# Shaping a helical minibinder against the toxin YafO

The target was the bacterial toxin YafO, or possibly one domain of it: MSCSVDFNPATFDEFFRPIDLKYPGLSSSIARDFKSYIDSDRLNVPLYFGRDAPYTQPQAALDAHLSHIHIKLPPGAFRQNVAQYYRTCDRNRPNEDAALVYVQGELEEDSYQILAFFCPDAHGSARNPAVMRYLSYLAKEWRDCH

The starting binder had 65 residues in three helices: MLTEEEVAELGRYVFKMSAKSGLSSDEESELDKAFEILFEYAKENGMTPFELFNELYSAYQEEEQ

The site considered here was mostly helical. It comprised target residues Glu14 and Phe15, a patch containing Pro58, Gln59 and Asp63, and a stretch from Ser125 to Lys140 that mixed charged, aromatic and small side chains. All structures and binding effects described here were inferred by computation, not observed in experiments.

Each trial made one or two swaps in the current lead, the best design so far, and was judged against it. The first lead was the starting binder, which could not be placed on YafO with confidence.

## Side chains along the three binder helices

Trial 1 combined P49Y and F50S in helix 3, and predicted binding decreased. The pair replaced a rigid proline with a large aromatic residue and reduced the neighbouring phenylalanine to a small polar one. Neither design had a dependable pose, so the loss could not be traced to a contact or to either swap.

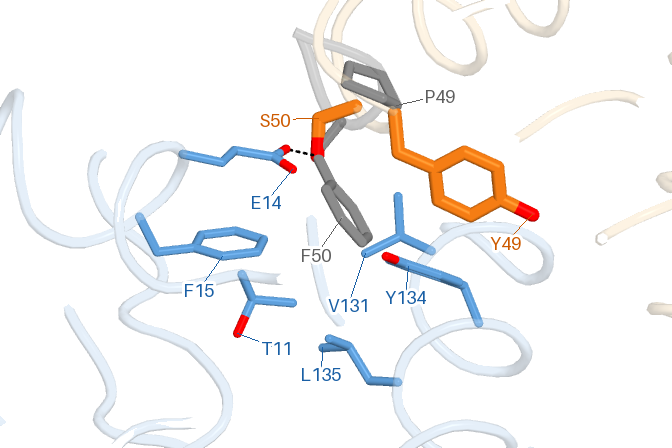
P49Y and F50S with target residues including Glu14, Phe15, Val131 and Tyr134, showing old side chains in gray, new ones in orange and the target's in blue. These views use one predicted model apiece and draw its polar contacts as dashes; the text counts only contacts that most of the models share.

In trial 2, E28D in helix 2 accompanied F53Y in helix 3, and modelled engagement of the target remained about the same. Both swaps were conservative: one kept a negative charge on a shorter arm, and the other added a hydroxyl to a ring. The pose stayed uncertain, and neither swap was retained.

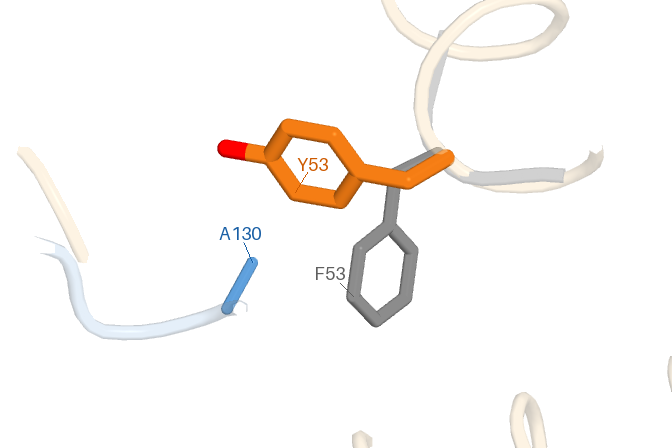
F53Y with target Ala130, the old binder overlaid on the new pose.

Trial 3 paired S18E in helix 1 with T48N in a loop. Relative to the current lead, the variant was predicted to bind worse. It gained a longer, charged side chain and lost a β-branched one, but without a reliable placement their separate effects were unknown.

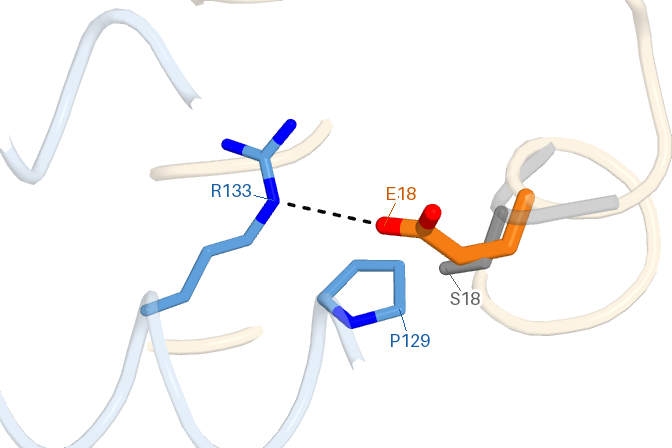
S18E with target Pro129 and Arg133, the old binder overlaid on the new pose.

Trial 4 tested F35A in helix 2, and computed binding fell. Alanine left only a methyl group where a ring had been. Losing that nonpolar surface may have hurt, although no trustworthy contacts were available to confirm it.

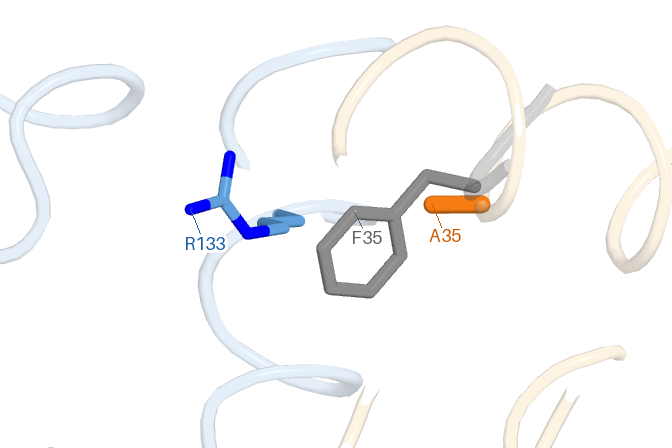
F35A with target Arg133, the old binder overlaid on the new pose.

With D32E in helix 2 and F53Q in helix 3, trial 5 showed weaker predicted engagement. An acid grew longer while an aromatic ring became a flexible amide. The binder's position was again unresolved, leaving the cause open.

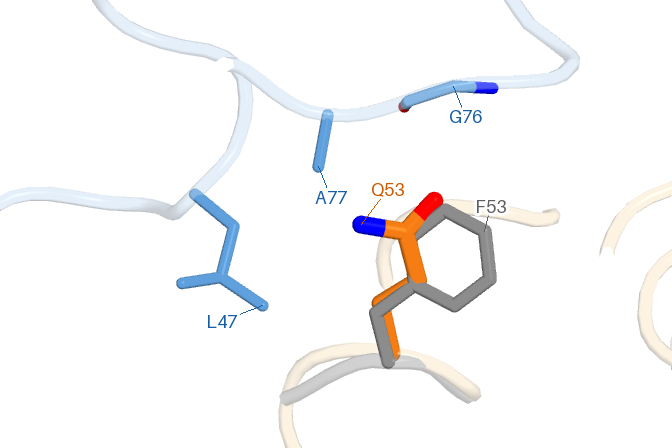
F53Q with target Leu47, Gly76 and Ala77, the old binder overlaid on the new pose.

Trial 6 introduced F50M alone, which was expected to bind worse than the current lead. Methionine preserved hydrophobicity but lacked a flat, rigid ring. Together with trial 1, this suggested a preference for phenylalanine at binder position 50, though no firm pose showed why.

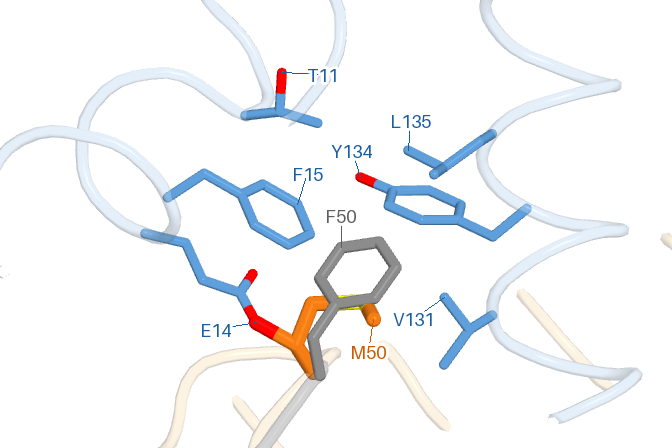
F50M with target residues including Glu14, Phe15, Val131 and Tyr134.

For E28I in trial 7, the predicted change in binding was a decrease. A branched hydrocarbon replaced the binder's carboxylate, removing any chance of an ion pair there. The docking was too uncertain to identify a lost partner.

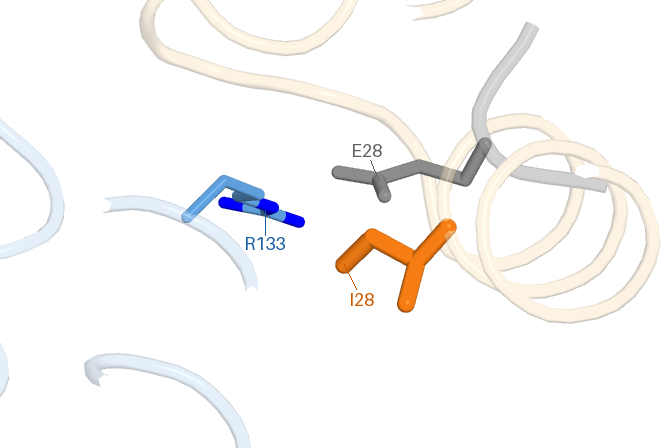
E28I with target Arg133.

Trial 8 placed threonine at the same position, E28T, and modelled engagement waned, again without a settled pose. Both neutral replacements had fared worse, whereas the pair containing aspartate had held level. Negative charge therefore seemed more useful here than polarity alone. The starting binder remained the current lead.

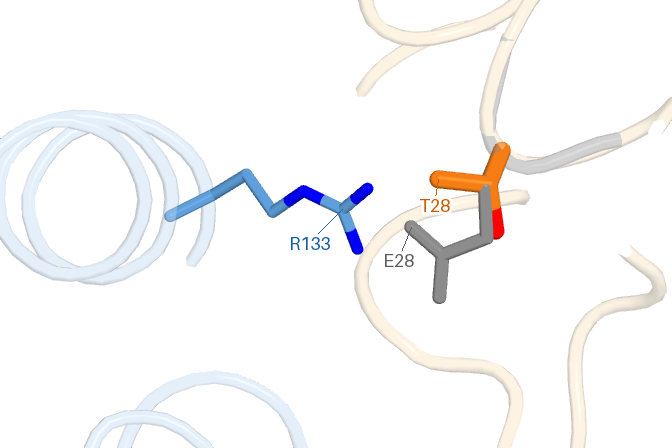
E28T with target Arg133, the old binder overlaid on the new pose.

## Helix 2 and the adjoining helix 1

Trial 9 made F39L in helix 2. This variant was predicted to bind better and became the current lead. The binder now had a credible pose, with its Leu39 resting against target Tyr134. A smaller aliphatic side chain may have fitted beside that ring more easily, but the old phenylalanine had no reliable contacts for comparison.

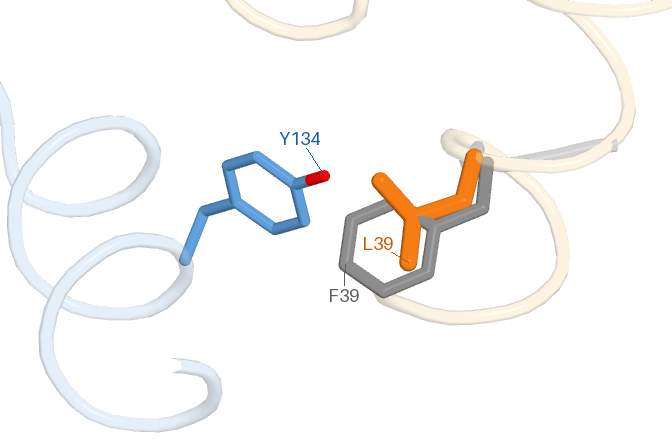
F39L with target Tyr134, the old binder overlaid on the new pose.

Trial 10 combined S18T in helix 1 with F35L in helix 2. Predicted binding increased greatly, and both swaps were carried forward. Binder Ser18 had touched target Pro129; threonine, with its extra methyl group, also reached target Pro58 and Arg133. Binder Phe35 had lain against target Ala130, Arg133 and Tyr134, whereas leucine exchanged the Ala130 contact for one with target Tyr137.

Elsewhere, binder Val14 met target Ala130, and binder Glu28 gained a backbone hydrogen bond with target Arg133. The two helices seemed to sit more snugly, although the credit could not be divided between the swaps.

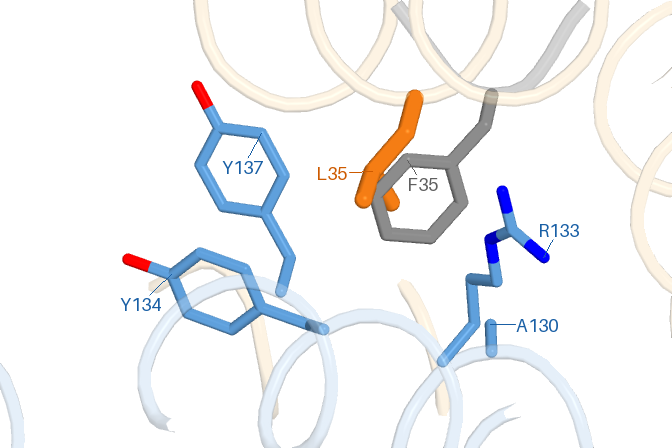
F35L with target Ala130, Arg133, Tyr134 and Tyr137.

In trial 11, L39R sharply weakened modelled engagement and was discarded. Arginine still lay against target Tyr134, and binder Leu35 picked up target Ala130. However, binder Val14 lost that alanine, and binder Thr18 lost target Pro58 and Arg133. The long, charged side chain may have shifted the binder enough to loosen helix 1. Of the three residues tried at position 39, the compact, nonpolar leucine fared best.

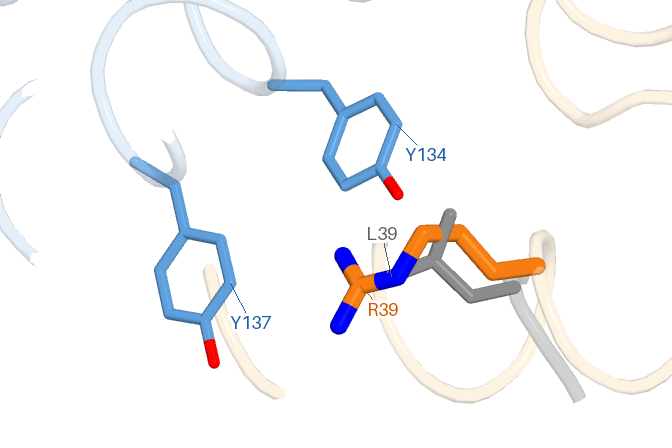
L39R with target Tyr134 and Tyr137.

## The aromatic residues of helix 3

Trial 12 tested Y57W, which was expected to bind better than the current lead and replaced it. Binder Tyr57 had covered target Arg127, Asn128 and Pro129 while hydrogen bonding to the Arg127 backbone. Tryptophan kept that packing but gave up the bond. Its broader ring system may have more than compensated, since proline stacks well on aromatic faces, though no new contact accounted for the gain.

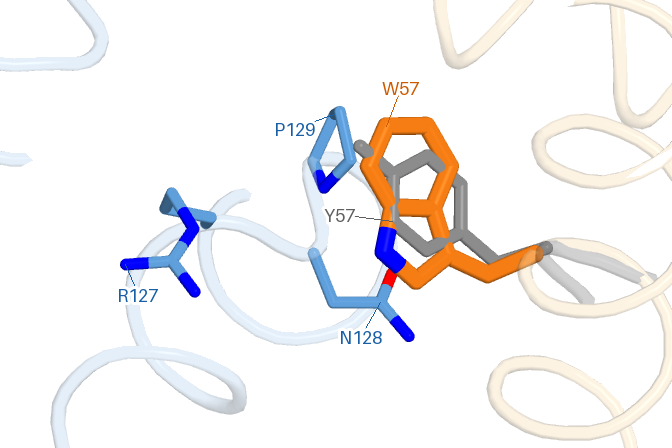
Y57W with target Arg127, Asn128 and Pro129.

Trial 13 made F53L, and computed binding dropped steeply. Binder Phe53 had spanned target Ala130, Val131 and Tyr134 and shared a backbone hydrogen bond with target Asn128. Leucine lost both the valine contact and the bond. Binder Val14, Ser21 and Trp57 also parted from target Ala130, Gln59 and Arg127, respectively.

New contacts from binder Asp32 to target Tyr137 and Lys140, and from binder Glu36 to target Tyr137, did not make up the loss, and Phe53 was kept. A full ring appeared necessary to fill this space, consistent with the level result for the tyrosine-containing pair and the poorer one for the glutamine-containing pair.

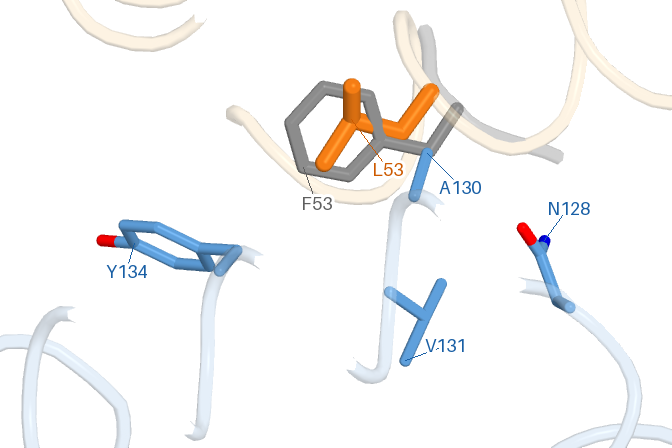
F53L with target Asn128, Ala130, Val131 and Tyr134.

## The acidic residues of helix 2

Trial 14 joined E28D with D32N. Predicted engagement persisted essentially unchanged, and the current lead stood. Binder Glu28 and Asp32 had both formed salt bridges with target Arg133. Aspartate at 28 kept its bridge and lost the backbone hydrogen bond, but also avoided an unfavourable approach to target Asp63. Asparagine at 32 substituted a hydrogen bond for its salt bridge. The relief of repulsion may have offset the weaker attraction.

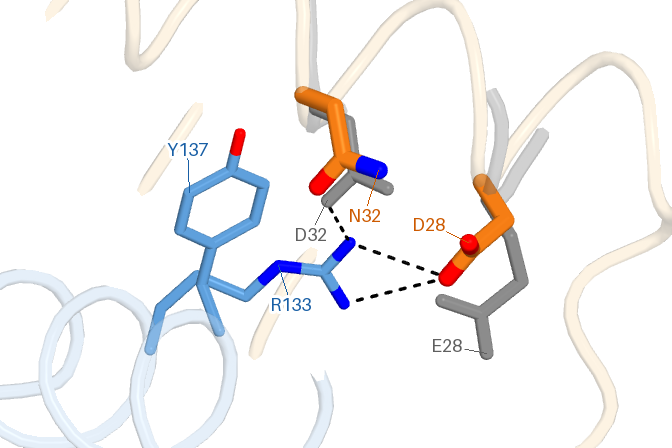
E28D and D32N with target Arg133 and Tyr137.

Trial 15 introduced D32W, which was predicted to bind far worse than the current lead and was not kept. Tryptophan settled against target Tyr134 and Tyr137 but abandoned the salt bridge with target Arg133. Binder Leu35 lost target Tyr134, and binder Ser21 lost target Gln59. Even the easing of repulsion between binder Glu28 and target Asp63 did not compensate. Since asparagine had been tolerated in a pair, the likely problem was bulk combined with the loss of any polar link to the arginine.

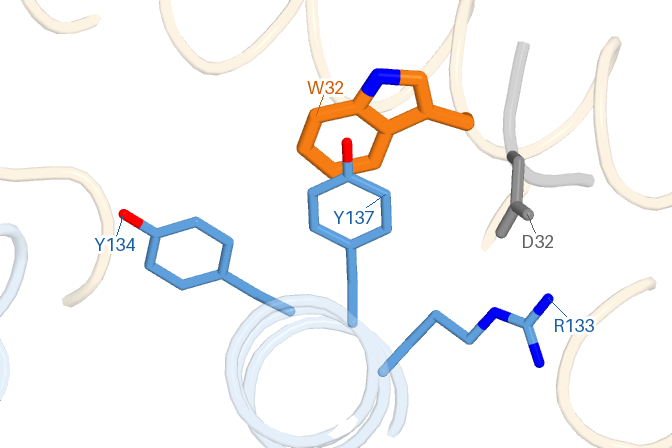
D32W with target Arg133, Tyr134 and Tyr137.

## Binder positions 15 and 31

Trial 16 combined F15I in helix 1 with L31A in helix 2. Predicted binding increased, and both swaps were adopted. Binder Phe15 had touched target Pro129 and Ala130, while isoleucine retained only the proline. Binder Leu31 had pressed on target Arg133, which alanine merely grazed.

Around these smaller residues, binder Val14 moved from target Ala130 to Arg133, binder Thr18 gained a hydrogen bond to that arginine, and binder Asp32 reached target Tyr137. Contacts from binder Ser21 to target Gln59 and from binder Phe50 to target Thr11 disappeared. Trimming may have made room for neighbours to gather around the arginine, but neither swap was tested alone.

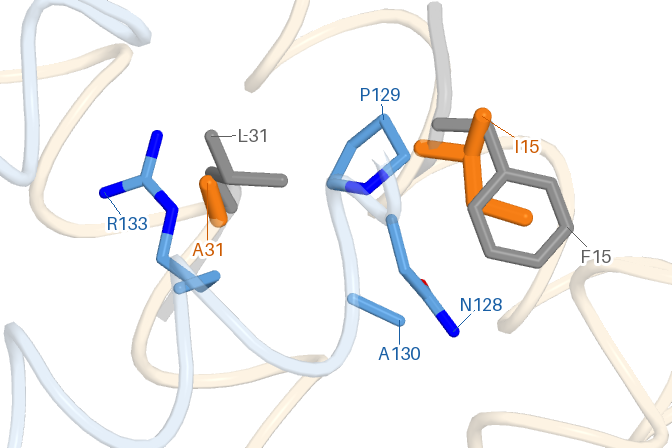
F15I and L31A with target Asn128, Pro129, Ala130 and Arg133.

## The assembled interface

The best design overall came from trial 16 and carried F15I, S18T, L31A, F35L, F39L and Y57W. It had a confidently modelled interface and far better predicted binding than the starting binder.

Its sequence was: MLTEEEVAELGRYVIKMTAKSGLSSDEESEADKALEILLEYAKENGMTPFELFNELWSAYQEEEQ

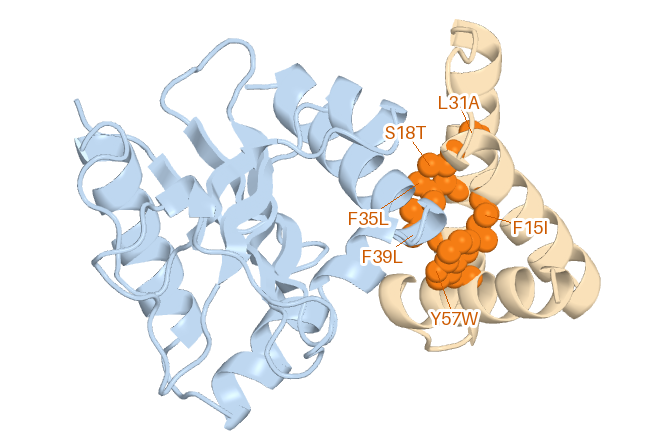
The whole final complex, with the target in pale blue, the binder in pale orange and side chains that differ from the start as orange spheres.

The predictions favoured moderately sized nonpolar side chains against target Pro129, Arg133, Tyr134 and Tyr137. Binder Ile15, Leu35 and Leu39 supplied them, with a small Ala31 nearby, though only Leu39 was tested as a single swap. Target Arg133 drew both packing and polar partners: binder Val14 touched it, Thr18 hydrogen bonded to it, and Glu28 and Asp32 formed salt bridges. Binder Asp32 also paired with target Lys140, and binder Glu36 bonded to target Tyr137.

On helix 3, the predictions favoured aromatic rings: binder Phe50 against target Glu14, Phe15 and Val131, binder Phe53 against target Ala130, Val131 and Tyr134, and binder Trp57 over target Asn128 and Pro129. Hydrogen bonds linked binder Thr48, Phe50 and Glu51 to target Glu14, and binder Phe53 and Asn54 to target Asn128.

The predictions disfavoured removing the binder's rings at 50 or 53, neutralising 28, shrinking 35 to alanine, and placing tryptophan at 32 or arginine at 39. They pointed to a close fit among the three helices, in which a new local contact was worth little if neighbouring residues lost theirs.